Designing a minibinder against 4a-hydroxytetrahydrobiopterin dehydratase

An isoleucine on a helix near the N-terminus marked the hydrophobic center of this site on 4a-hydroxytetrahydrobiopterin dehydratase from Sediminibacterium. Beside it lay a proline-containing loop and a short strand.

Target sequence, possibly one domain of the protein: MKCLNADEVIKHMTVLDPSWELHVNAIQRKFVFKDFKNAFSFMSAVAAIAEKLNHHPDWTNNYNTVIIKLNTNDLGCLTELDFIFAREIDILN

Starting minibinder, 85 residues: SAENDTPEQRQEKLRRAEEALEALMRHYDRAMRRYGPEMSPEERREFEEGLMQLLIQYLREKEMAPEDAEEFKRRFAEFFRRRNQ

Here is the predicted structure of the unmutated complex.
């Protein structure tokens, strides 16, 4: 598994939901739900994806809001796996 | 390095950089159409900065001539300015 170069990152970003924000070494998206129950249900579904991929997000939840940040922490960069995870989240939401 | 580019190599770099810039601009416009009204000025600046840094990284990795790289950065900055009026 390798760090993606800028060309590869650009290609992946243009396929994702446009609300994914690009940071130098991460992608991040904010999700707002009707209430806490819906936010938690979403987090549970994301957790299932994380376990399937053996790749886990850096995220926060405050009532109806979930912020998900993805990177490959041990490499300090974005990898293919981060974008696979983002695509799975896009399909779920 | 850029100083060793043939004219043909330079033109190919320019063509590919144009495609990258257009992809980033389309991505920005999609994001603003869908989420722009709900973004704070700070959130918009962070989003724009992220895309600009990605362009800068692309131009560096492709070893663009400094004058060519500056032109692409200028064009992207102007693109944001026109959208922010």

All structures and binding outcomes here were computed by a prediction model, and none was measured at the bench.

At the start, binder L24, L54 and Y58 surrounded that isoleucine, target I10. The binder's first helix ran along the target from M13 to S19, while its second helix reached from target N5 and A6 to the strand residues E21 and L22. Each design made one substitution in the current lead and was compared with it.

1. A23S, in the binder's first helix, lowered predicted affinity. Alanine had only grazed target I10 and T14, and serine did the same, so the contacts did not explain the loss. Serine's weaker preference for helices may have contributed. The starting design remained the current lead.

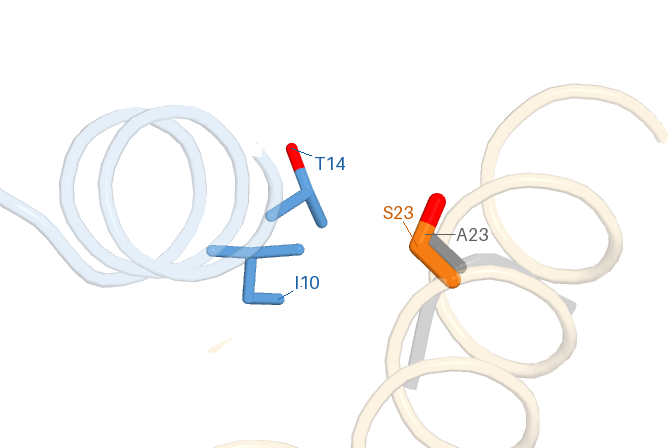
A23S is shown with the old side chain in gray, the new one in orange, and target I10 and T14 in blue. These views use one predicted model apiece and draw its polar contacts as dashes; the description keeps to bonds found in a majority of the models.

2. Y35R, also in the first helix, gave a better predicted binder. Tyrosine had hydrogen-bonded to target D17 and rested against S19, whereas arginine formed a salt bridge with target E21 and lay against the like-charged K30. Elsewhere, binder R34 gained contact with target S19, and binder L51 with target L22, while binder H27 and R30 lost their hydrogen bonds to the target backbone. The new charge pair and packing plausibly outweighed those costs. This design became the current lead.

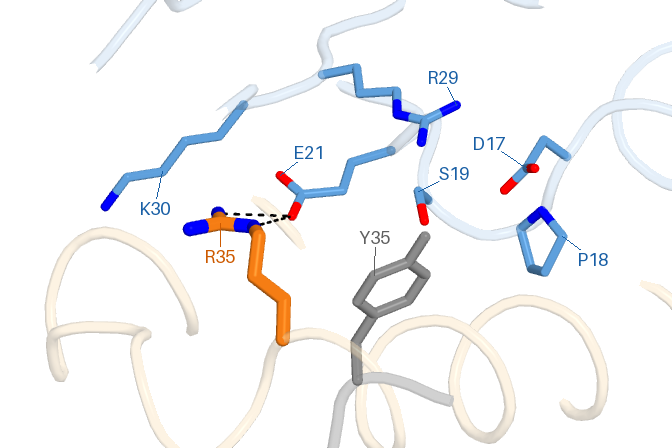
Y35R is shown with target D17, P18, S19, E21, R29 and K30.

3. A31M caused a large predicted loss. The first-helix alanine had just brushed target P18, while methionine pressed against target S19, W20 and E21, and binder Q53 reached target V24. Added contact did not mean a better fit: the long side chain may have crowded the space between helix and loop. Alanine was kept.

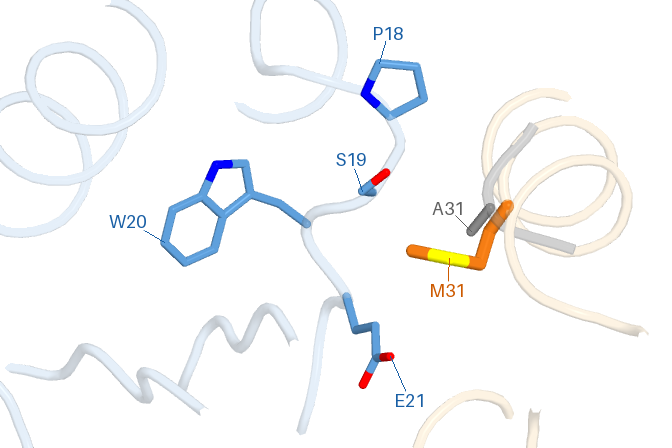
A31M is shown beside target P18, S19, W20 and E21.

4. E49M, in the second helix, left computed binding about the same. Glutamate had rested on target V24, and methionine made only slight contact with it. The more hydrophobic side chain thus found no extra packing, and it was not adopted.

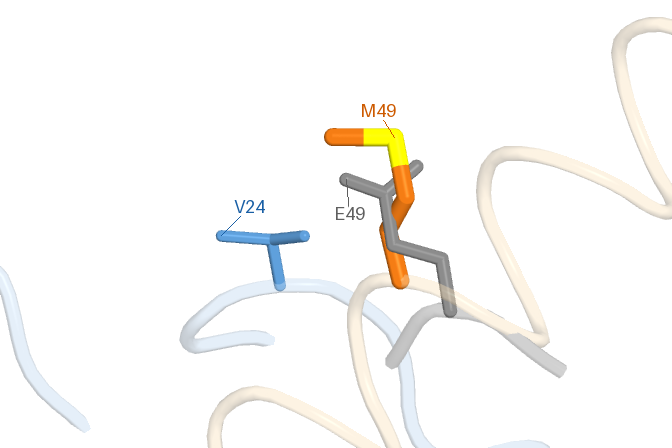
E49M is shown next to target V24.

5. With E61Q, computed binding went down sharply. Both versions of this second-helix residue lay against target N5 and hydrogen-bonded to the backbone of A6. Binder Q57 lost its contact with target A6, and binder R34 traded target S19 for a salt bridge with D17. Because A6 sat at the start of a target helix, where exposed backbone NH groups favor a negative partner, removal of the charge was a likely cause. Glutamate stayed.

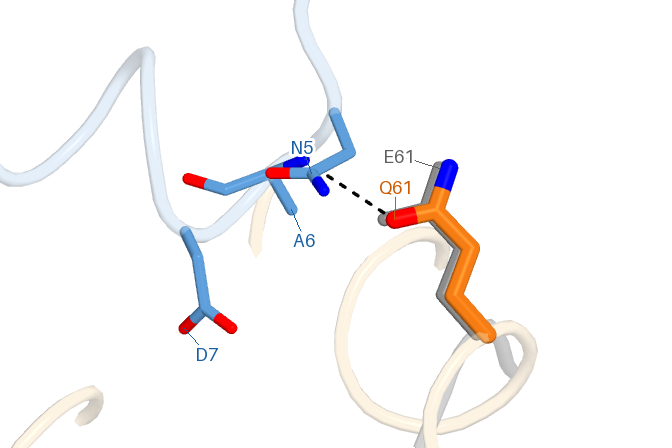
E61Q is shown with target N5, A6 and D7.

6. E38R was predicted to be tolerated, with no real gain. Glutamate, late in the first helix, had scarcely reached target K30, and arginine found no lasting partner. Salt bridges appeared between binder R34 and target D17 and between binder E43 and target K30, among other small changes. Indifference to a charge reversal suggested a peripheral position, and the current lead stood.

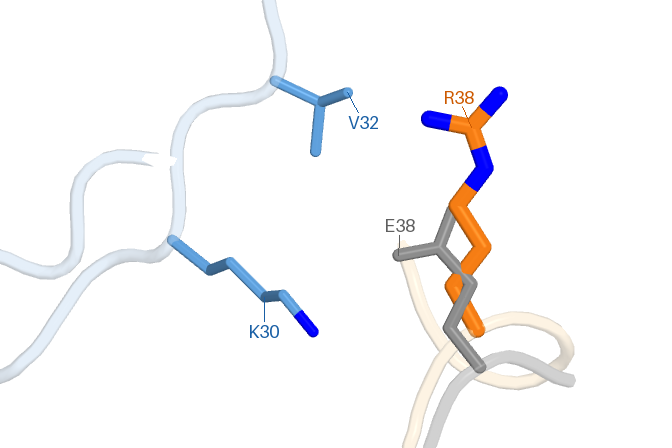
E38R is shown near target K30 and V32.

7. R34A made little difference to predicted affinity. In the current lead this first-helix arginine lay against target P18 and S19, while alanine only skimmed S19. That packing apparently contributed little in this setting. The substitution was not carried forward.

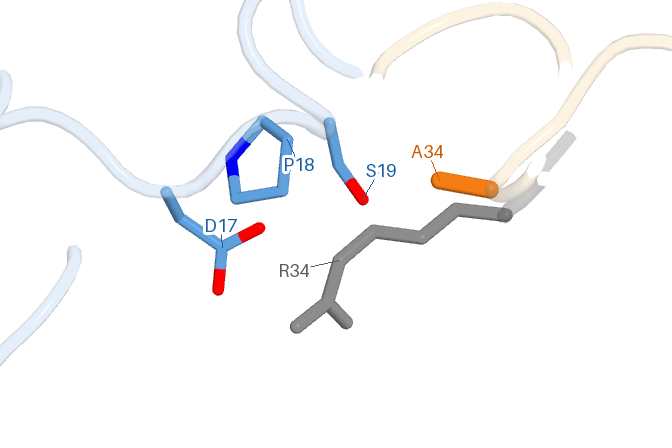
R34A is shown with target D17, P18 and S19.

8. L24Y gave about as good a predicted binder as the current lead. Tyrosine covered target I10 from the first helix, as leucine had. The salt bridges seen in design 6 reappeared, and binder Q57 hydrogen-bonded to the backbone of target L4, without net benefit. The position seemed to have room for one aromatic ring, but leucine was retained.

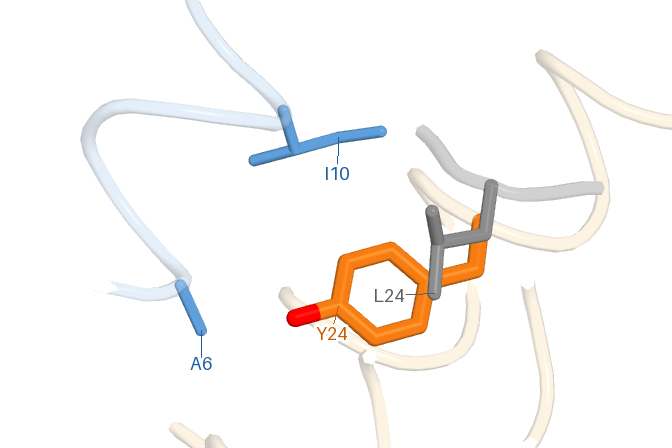
L24Y is shown beside target A6 and I10.

9. K62A, in the second helix, was predicted to be damaging. Lysine had made only glancing contact with target D7, and alanine had no steady contact at all. Binder R34 exchanged target S19 for D17, and binder R35 stopped resting on target K30. Since opposite charges attract without close packing, the lysine may have mattered more than its light contact implied. It stayed in place.

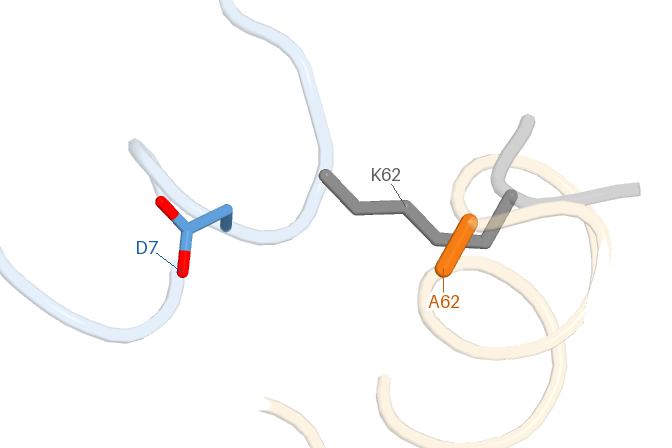
K62A is shown with target D7.

10. A31G left predicted affinity essentially unchanged. Removing the methyl group ended the faint contact with target P18, which seemed dispensable. Read with design 3, this suggested that excess bulk mattered more here than a missing side chain. The current lead was unchanged.

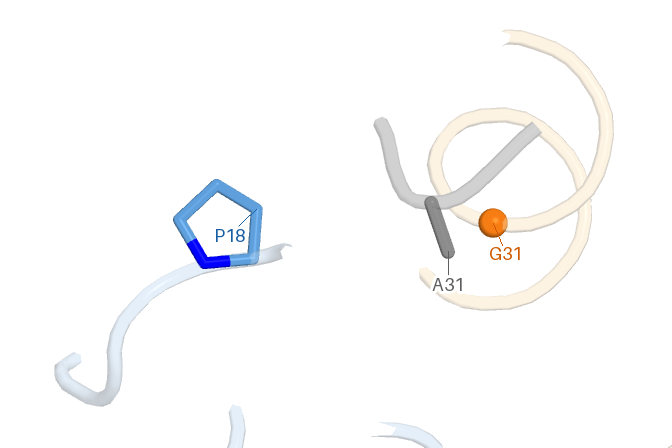
A31G is shown next to target P18.

11. L54S produced a poorer predicted binder. From the second helix, leucine had filled a hydrophobic patch formed by target A6, V9, I10 and L22. Serine only grazed A6 and L22, and new packing between binder E61 and target A6 did not compensate. A small polar side chain probably left the patch poorly covered, and leucine was kept.

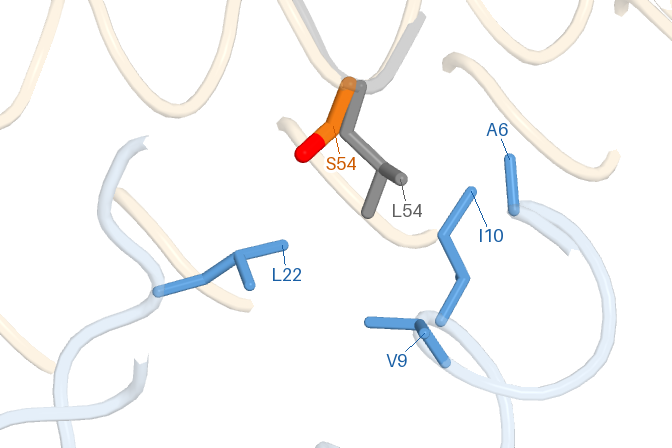
L54S is shown among target A6, V9, I10 and L22.

12. A31T was neutral for computed binding. Threonine replaced alanine's light touch on target P18 with a hydrogen bond to its backbone, and binder R34 paired with target D17. A modest side chain evidently fitted, although the new bond may only have repaid the cost of displacing water. It was not adopted.

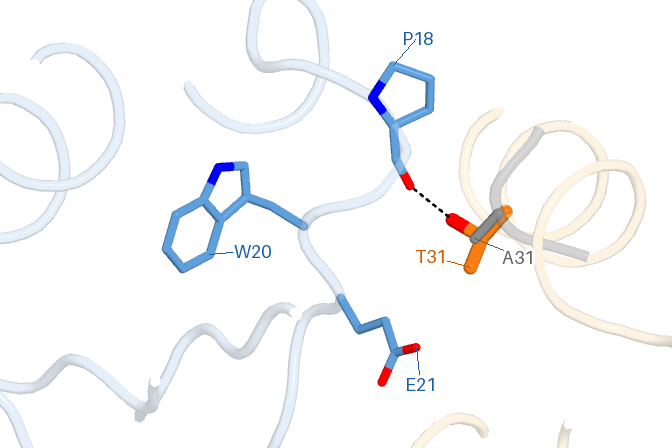
A31T is shown with target P18, W20 and E21.

13. G50F brought a predicted loss. The second-helix glycine had lain lightly against target L22, H23 and V24. Phenylalanine packed against these and N25, and the binder shifted on the target. Binder R34 now paired with target E21, while binder R35 left target K30 and hydrogen-bonded to H23. The ring probably could not fit where the helix passed close to the strand without forcing a less favorable arrangement. Glycine remained.

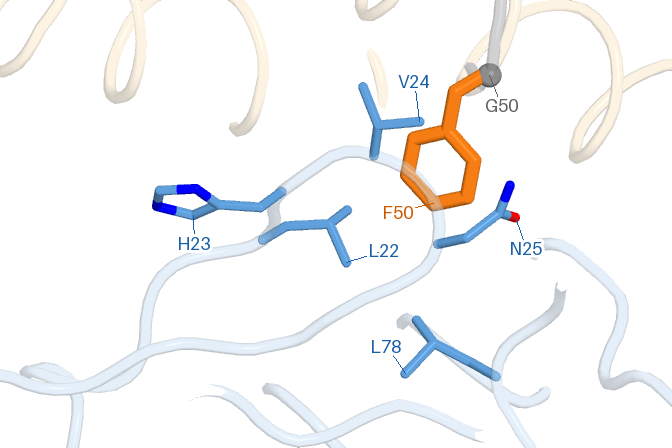
G50F is shown with target L22, H23, V24, N25 and L78, with the old binder overlaid on the new pose.

14. H27Y was predicted to be advantageous. In the current lead, this first-helix histidine only brushed target M13, W20, E21 and L22. Tyrosine packed against M13 and L22 and hydrogen-bonded to the backbone of W20 and L22. Binder R30 regained its bond to the backbone of target T14, and binder R34 formed a salt bridge with target D17. Tyrosine's longer reach seemed to suit a spot offering both nonpolar side chains and free backbone groups, since its hydroxyl can both donate and accept hydrogen bonds. Y35R+H27Y became the current lead.

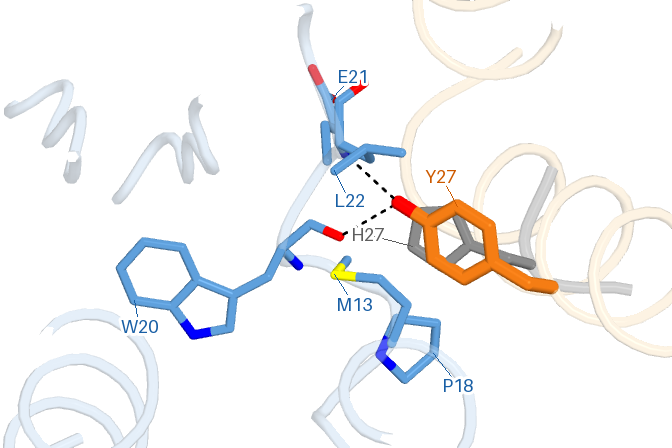
H27Y is shown with target M13, P18, W20, E21 and L22.

15. R34A, now made alongside Y27, lowered predicted affinity. Here arginine had held a salt bridge with target D17, a hydrogen bond to S19 and packing against P18, whereas alanine hardly reached P18 and S19. The same substitution had been neutral in design 7, when it removed only packing. The arginine's value therefore appeared to depend on whether its surroundings let it make polar contacts. It was retained.

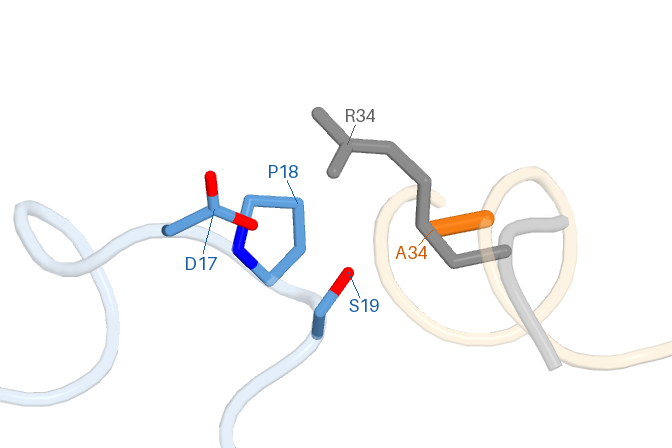
R34A is shown beside target D17, P18 and S19.

16. L24W gave a far poorer predicted binder. Tryptophan kept leucine's contact with target I10 and added A6. However, binder Y27 lost its hydrogen bond to the backbone of target L22, binder R30 came off target P18, and binder R34 lost its bond to target S19. The double ring may have wedged the first helix out of its best position. Tyrosine had been tolerated here, but it is smaller and was tried before H27Y. Leucine stayed.

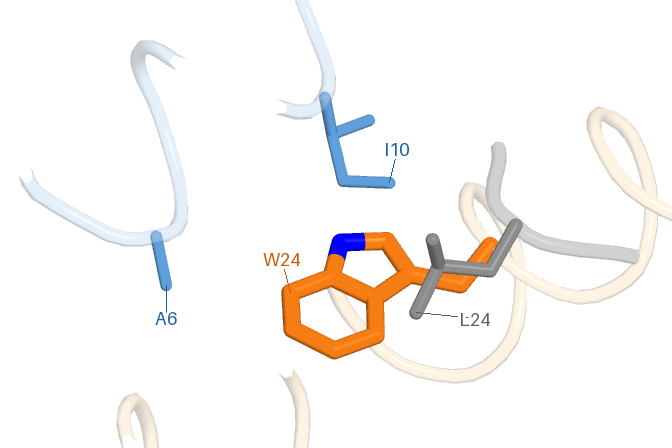
L24W is shown with target A6 and I10.

The best design overall was design 14, carrying Y35R+H27Y. Its predicted affinity was far higher than that of the starting design, and its interface was modelled with confidence.

Final sequence: SAENDTPEQRQEKLRRAEEALEALMRYYDRAMRRRGPEMSPEERREFEEGLMQLLIQYLREKEMAPEDAEEFKRRFAEFFRRRNQ

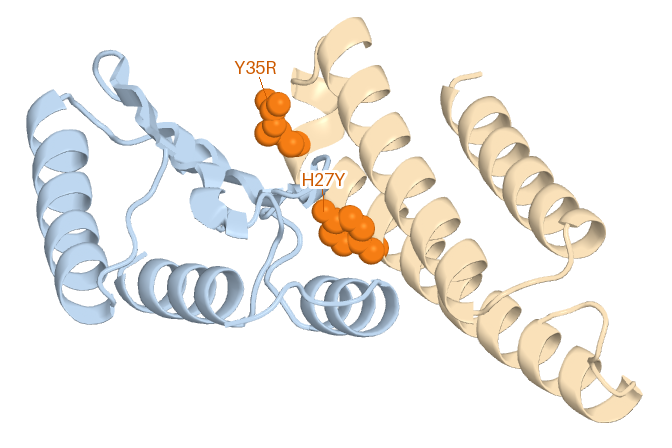
The whole final complex is shown with the target in pale blue, the binder in pale orange, and the side chains that differ from the start as orange spheres.

Taken together, the predictions favored a hydrophobic center flanked by well-placed polar groups. At the center, binder L54 covered target A6, V9, I10 and L22, with binder L24 on I10. Along the first helix, they favored tyrosine at 27 to reach the backbone of target W20 and L22, arginine at 35 to pair with target E21 and, once Y27 was present, arginine at 34 for target D17 and S19. On the second helix, they favored glutamate at 61 against the start of the target helix, and lysine at 62, which formed a salt bridge with target D7 in the final model.

Binder positions 38 and 49 tolerated the changes tried, and position 31 accepted glycine, alanine or threonine. The predictions disfavored serine at 23 or 54, loss of charge at 61 or 62, and bulk where space seemed limited: tryptophan at 24, methionine at 31 and phenylalanine at 50. Each of those large side chains touched more of the target, yet each lowered computed binding.